# Replacements in a minibinder against a Panacea domain protein

The target was an archaeal antitoxin SocA-like Panacea domain-containing protein.

Target sequence: MYIDAKVILYMLMRDFKLKRKTIEDRQRLQKTIYLLQAYGLQLGYGFSWFKYGPYSSDIIEDAYEVSTWQRFKDEGYFKELNECKFSKNSIKEFKNFRKILKGVLNNLEQLELIASVDFVKYTWHTDKKKREFAKAFKKQKSLLFDEVEITQNMIFKAFDISNILRKEKDM

Starting binder: DRERRRRRLRRARVFRRFLARSFGIRNAAELRRAIEESAARRRRSFAPEAIEQVLEVFLRIAEEVDAL

This is the structural model for those sequences.
Amino acid sequence: MYIDAKVILYMLMRDFKLKRKTIEDRQRLQKTIYLLQAYGLQLGYGFSWFKYGPYSSDIIEDAYEVSTWQRFKDEGYFKELNECKFSKNSIKEFKNFRKILKGVLNNLEQLELIASVDFVKYTWHTDKKKREFAKAFKKQKSLLFDEVEITQNMIFKAFDISNILRKEKDM
Amino acid sequence: DRERRRRRLRRARVFRRFLARSFGIRNAAELRRAIEESAARRRRSFAPEAIEQVLEVFLRIAEEVDAL
């Protein structure tokens, strides 16, 4: 488990240019890994509900560890590690993932909303239709961002993106 | 030559420390066991080929290091 998950996390951070230094970096890392798992890349990270949506402390700990692998970059042995690549099939799936999230991966507020909607839908309100879900979500997550007003239309869009990622509508 | 051998030995020491710190593994035999124990999970992974590629790099290096 640990070795496989850390290897994939390292490669994902490299290829998606995910960082861990700032609070925003860590939030983007968290939500990107969450949504990749929702799309089908199962690393085994469990998520809990947190102020800014789904969160996993294990991701932060592992991200810290794999970031130390950079110090061996110049030792020759890890030059070969940097040459390792995802397969053509995996790259095709990453392109599709990015297409579904077009413009969102660099917008932390939208990314957090999509991850939060997906988490709540999949955890507590499975099978609710879009309108019923939006009512339940607003009641449950009125404090997702302290001062950010989340409209029904924003929730509808996030709901649709969540469905496409998960292929839940008869996919 | 002699300088090239010294560099290999130094790199071997760095790699062993990496295995110990990152995975708690001392040598190629322990790494191979860890790879085998995770095989079922890897078959269910989204990108098992990528994981195998990296693990083969680590295992090959570990075997070279053990032979020094």

All structures and binding outcomes here were computed, not measured in an assay.

## Trial 1: F18V+R60M

Binder Phe18, in helix 1, lay against target Trp69 and Phe72, while Arg60, in helix 3, formed a salt bridge with target Glu80. The F18V+R60M variant's predicted affinity sank far below that of the start. No reliable pose emerged, and either lost aromatic packing or lost charge pairing could have been responsible.

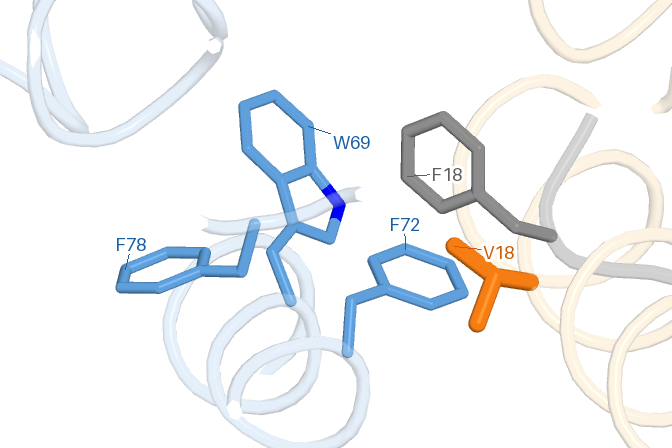
F18V near target Trp69, Phe72 and Phe78, with the old side chain gray, the new one orange and target residues blue. These views use one predicted model apiece and draw its polar contacts as dashes; some don't hold up in repeat predictions, and the text doesn't count them.

## Trial 2: F23M+F46L

Binder Phe23, in helix 1, touched target Ile3 and Trp69, and loop residue Phe46 met target Leu41, Ser90, Glu93 and Phe94. The computed effect of F23M+F46L on affinity was severely detrimental. The binder could not be placed with confidence, suggesting that one or both rings anchored it.

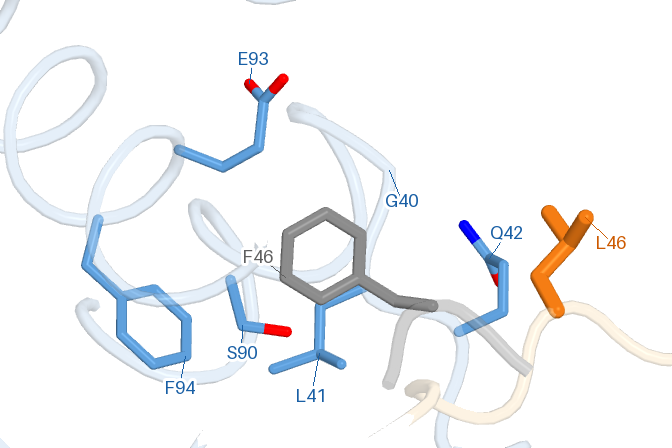
F46L, overlaid on the earlier pose, near target Leu41, Ser90, Glu93 and Phe94.

## Trial 3: E52Q

Binder Glu52, in helix 3, made no lasting contact with the target. E52Q was predicted to strengthen binding, and the variant became the current lead. Gln52 made no lasting contact either, although binder Phe15 now reached target Phe78. Removing a negative charge may have suited a site with several acidic residues, but no direct contact explained the gain.

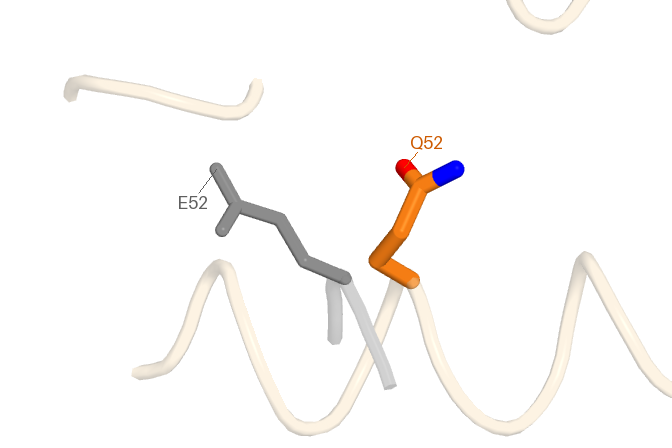
E52Q, with no target residue near enough to draw.

## Trial 4: I51A

Binder Ile51, in helix 3, rested on target Asp4, Val7 and Ile8. Relative to the current lead, I51A made the modelled interaction weaker. Ala51 no longer reached Val7, binder Phe15 and Phe58 both lost target Phe78, and Phe58 also lost target Trp69. New contacts from binder Phe23 and Phe46 apparently did not compensate.

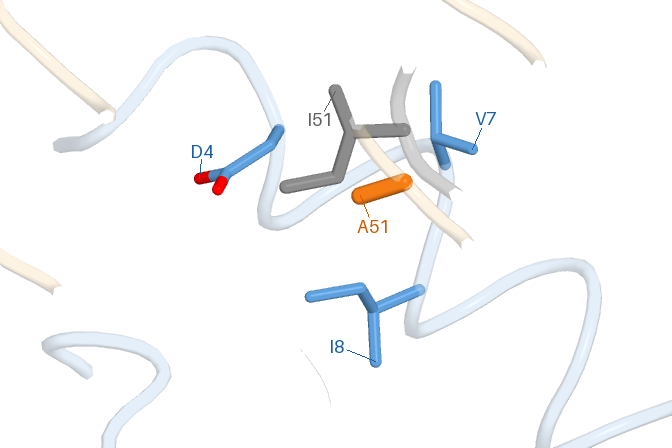
I51A beside target Asp4, Val7 and Ile8.

## Trial 5: P48G+I51A

Binder Pro48, near the start of helix 3, had no steady partner, while Ile51 touched target Asp4, Val7 and Ile8. The P48G+I51A variant's predicted affinity rose above the current lead's, and both replacements were carried forward.

Gly48 stayed off the target and Ala51 kept only Ile8, but binder Ser38 gained a hydrogen bond to target Asp4, and binder Phe23 and Phe46 reached target Lys6 and Tyr39, respectively. Since I51A alone had lost ground, glycine made the difference in this background, perhaps by letting the helix settle around the smaller alanine.

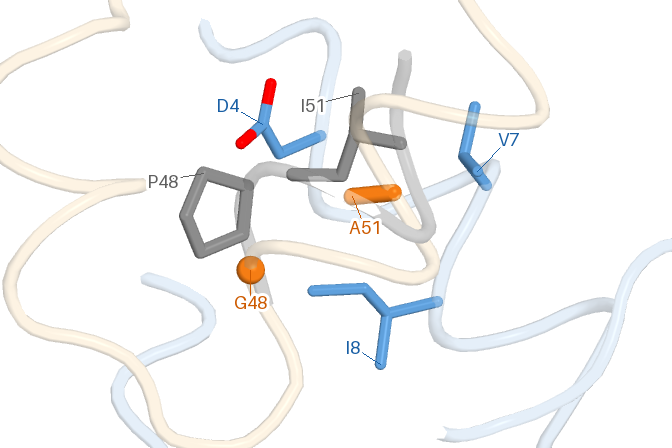
P48G+I51A with target Asp4, Val7 and Ile8.

## Trial 6: F46P

Binder Phe46 sat among target Tyr39, Gly40, Leu41, Ser90, Glu93 and Phe94, its backbone hydrogen-bonded to Ser90. The expected effect of F46P on affinity was strongly detrimental. Pro46 gave up all these partners and touched only target Met171. Proline probably could neither fill the pocket nor preserve the loop's backbone geometry.

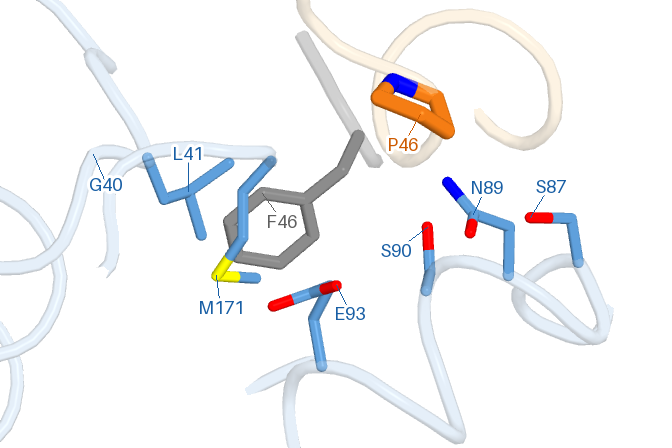
F46P with target Leu41, Ser90, Glu93 and Met171.

## Trial 7: R8L+A50P

Binder Arg8, in helix 1, grazed target Tyr77, and Ala50, in helix 3, lay against target Met11 and Phe86. R8L+A50P was predicted to weaken binding. Leu8 remained peripheral and Pro50 added target Ser87, but binder Ala47 lost Phe86 and binder Ser38 lost its hydrogen bond. Proline may have distorted the helix, though it was not tested alone.

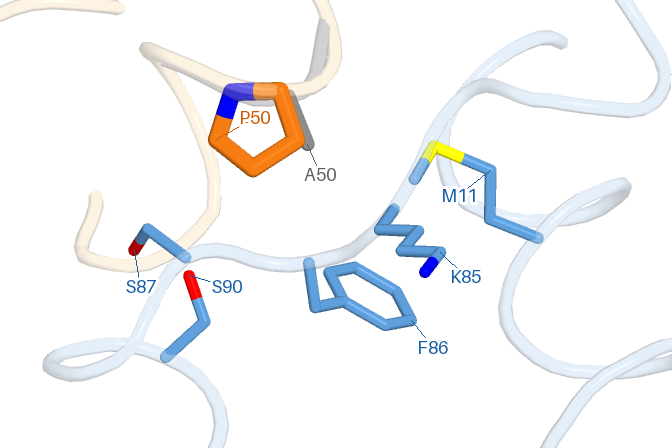
A50P beside target Met11, Phe86 and Ser87.

## Trial 8: R21H+R42Y

Binder Arg21, in helix 1, brushed target Glu65, while Arg42, in helix 2, formed a salt bridge with target Asp4. Relative to the current lead, R21H+R42Y made the computed interaction much weaker. His21 stayed marginal, and Tyr42 lay against target Tyr2 and Asp4 without the bridge. Removing positive charge near acidic residues was a plausible cause.

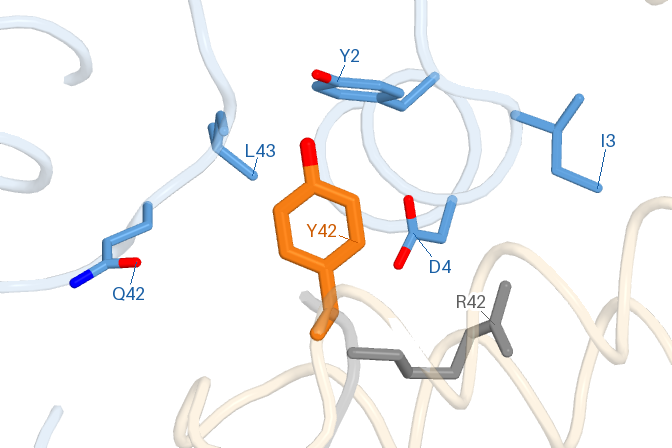
R42Y beside target Tyr2 and Asp4.

## Trial 9: I25Y+A34V

Binder Ile25, in a loop, skimmed target Ile3, and Ala34, in helix 2, skimmed target Met1 and Ile3. The I25Y+A34V variant's predicted affinity fell below the current lead's. Both larger residues pressed on Ile3, but binder Phe23 lost target Lys6 and binder Ser38 lost its bond to target Asp4. The added bulk may have displaced these neighbouring contacts.

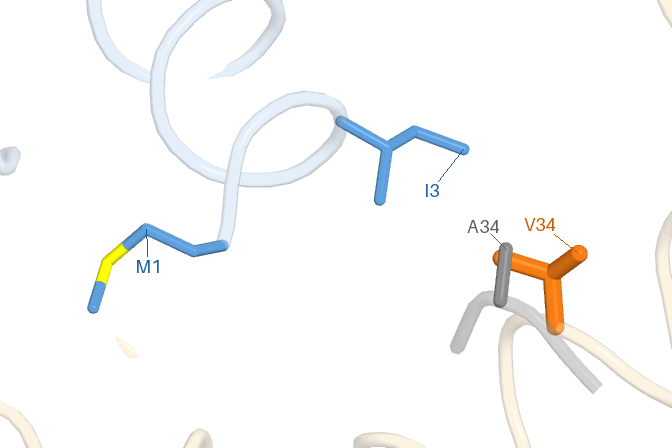
A34V beside target Met1 and Ile3.

## Trial 10: A12I+R42K

Binder Ala12, in helix 1, scarcely reached target Tyr77, whereas Arg42 paired with target Asp4. The modelled effect of A12I+R42K on affinity was detrimental. Neither new residue held a steady contact. Lysine kept the charge but lost the salt bridge, suggesting that arginine's reach and forked tip mattered, although Ile12 may also have contributed.

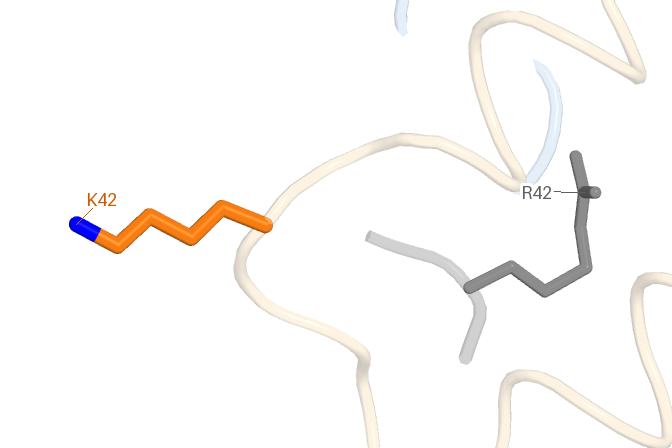
R42K, with the old binder overlaid on the new pose and no target residue near enough to draw.

## Trial 11: F58P

Binder Phe58, within helix 3, contacted target Trp69 and Leu81. F58P was predicted to weaken binding greatly. Pro58 touched only target Tyr77, which binder Arg11 no longer reached. The replacement probably both removed hydrophobic packing and disrupted the helix, since proline lacks a backbone amide hydrogen.

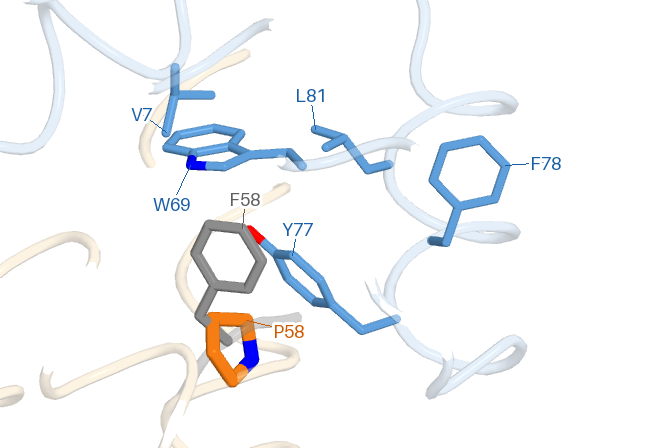
F58P among target Trp69, Tyr77 and Leu81.

## Trial 12: R21T+A50L

Binder Arg21 lay at the edge of target Glu65, and binder Ala50 faced target Met11 and Phe86. Relative to the current lead, R21T+A50L made the predicted interaction far weaker. Thr21 remained peripheral and Leu50 added target Cys84, while binder Ala47 lost Phe86. Leucine may have been too large, but losing the charge at position 21 could also have mattered.

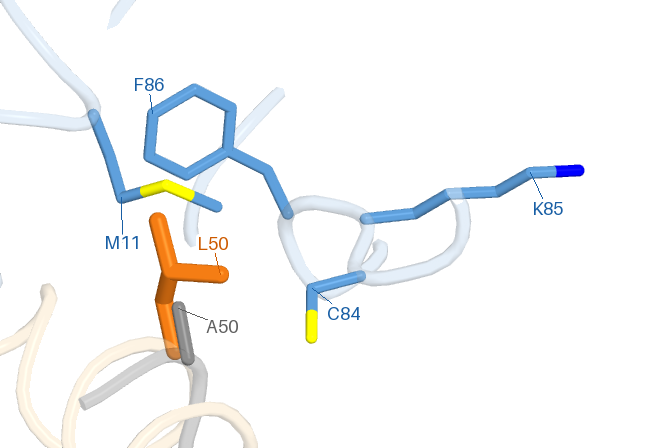
A50L beside target Met11, Cys84 and Phe86.

## Trial 13: R42S

Binder Arg42 held target Asp4 through both packing and charge pairing. The R42S variant's computed affinity dropped below the current lead's. Ser42 hydrogen-bonded to Asp4 and binder Arg41 took over the salt bridge, while binder Ser38 lost its bond. This rearranged network was apparently an incomplete substitute.

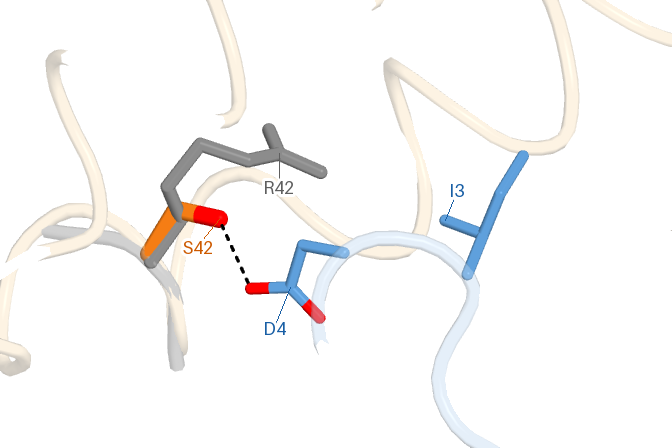
R42S beside target Ile3 and Asp4.

## Trial 14: Q53H

Binder Gln53, in helix 3, rested against target Cys84. The expected effect of Q53H on affinity was detrimental. His53 had no steady partner, and binder Arg60 lost its bridge to target Glu80. The backbone bond to target Ser90 moved from binder Phe46 to Ala47, suggesting that the less flexible ring fitted poorly and shifted the helix.

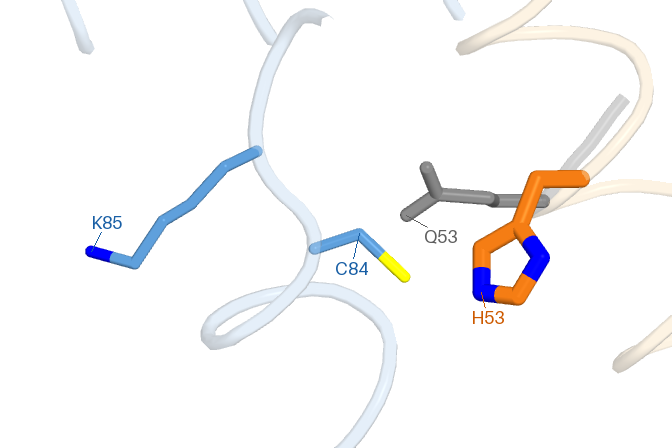
Q53H near target Cys84 and Lys85.

## Trial 15: F23M+E37N

Binder Phe23 touched target Ile3, Lys6 and Trp69, while Glu37, in helix 2, grazed target Met1. F23M+E37N was predicted to weaken binding. Met23 kept Ile3 and Trp69 but lost Lys6, and Asn37 made no lasting contact. Flexible methionine may have filled the site less well than a ring, though the replacements were not separated.

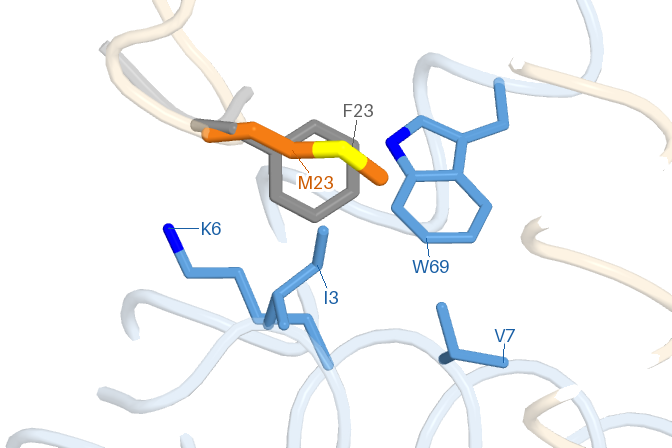
F23M among target Ile3, Lys6, Val7 and Trp69.

## Trial 16: S22N+L68N

Binder Ser22, in helix 1, hydrogen-bonded to target Glu65 and Trp69 and, through its backbone, to Lys6, and it also lay against Trp69. The binder's terminal Leu68 brushed target Tyr77. Relative to the current lead, S22N+L68N made the modelled interaction stronger, and both replacements were kept.

Asn22 lost Glu65 but retained the other contacts and added packing against Lys6. Asn68 had no steady partner, and binder Arg11 gained a hydrogen bond to the backbone of target Glu75. Either a closer fit at position 22 or a more polar terminus could have helped.

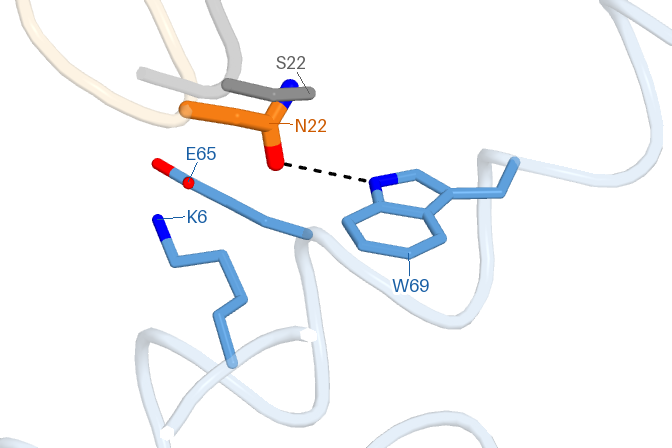
S22N beside target Lys6, Glu65 and Trp69.

## Trial 17: F15Y+I61F

Binder Phe15, in helix 1, and Ile61, in helix 3, both leaned on target Tyr77. The F15Y+I61F variant's predicted affinity sank far below the current lead's. Tyr15 moved to target Phe78, Phe61 only skimmed target Phe78 and Glu80, and binder Arg11 lost its bond to target Glu75. The space around Tyr77 probably could not accommodate the larger pair.

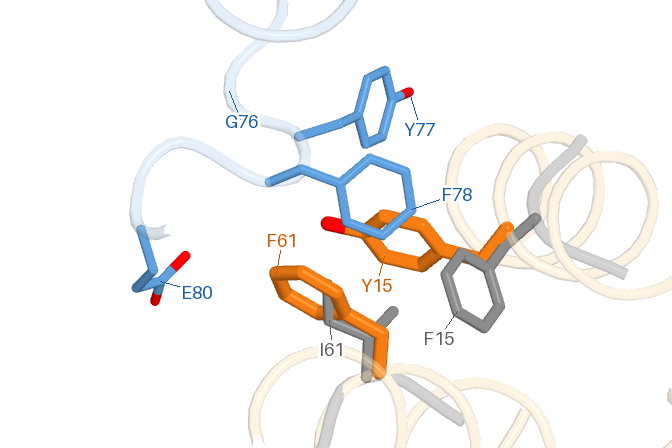
F15Y+I61F around target Tyr77, Phe78 and Glu80.

## Trial 18: F58I

In the current lead, binder Phe58 lay against target Trp69. The computed effect of F58I on affinity was detrimental. Ile58 made no steady contact, suggesting that hydrophobicity was insufficient without the ring's reach.

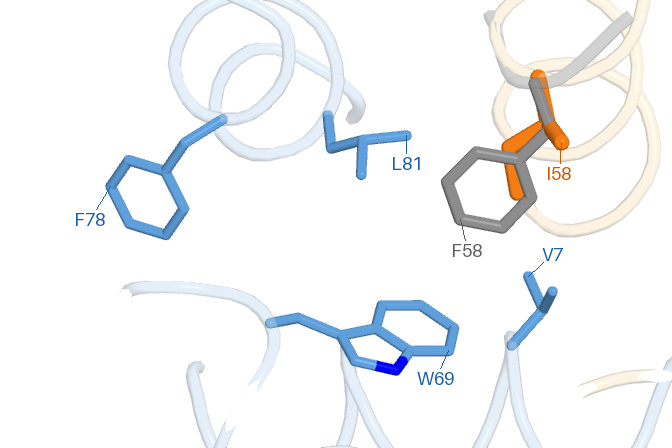
F58I near target Val7, Trp69, Phe78 and Leu81.

## The final design and what the target favored

The best design came from trial 16 and carried S22N+P48G+I51A+E52Q+L68N. It was predicted to bind far better than the start, with a confidently modelled interface.

Final binder: DRERRRRRLRRARVFRRFLARNFGIRNAAELRRAIEESAARRRRSFAGEAAQQVLEVFLRIAEEVDAN

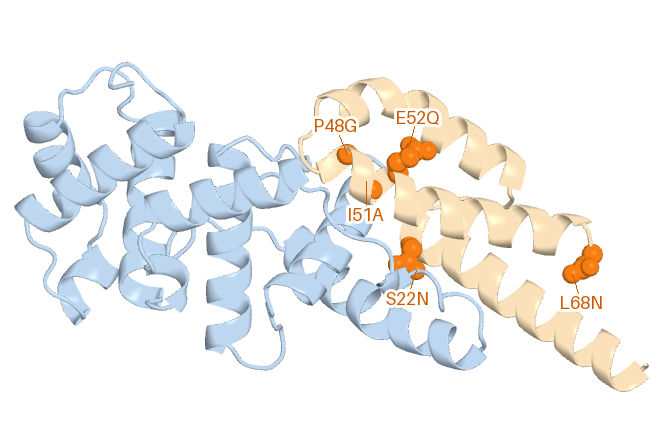
The final complex, with the target pale blue, the binder pale orange and side chains that differ from the start as orange spheres.

The predictions favored phenylalanine at binder position 46, in the pocket around target Leu41 and Phe94, and at 58, against target Trp69. Paired replacements suggested keeping binder Phe18 and Phe23 near Trp69 too, and binder Phe15 and Ile61 on target Tyr77. The favored polar contacts were binder Arg42 with target Asp4 and binder Gln53 with target Cys84. Binder Asn22 beside target Lys6 and binder Arg60 opposite target Glu80 had support only from paired trials.

Early in helix 3, the predictions favored neutral Gln52, probably a small residue at 50, and Ala51 only when accompanied by Gly48. They disfavored proline at contact positions, shrinking the aromatic anchors, and added bulk that gained local contacts while displacing established ones.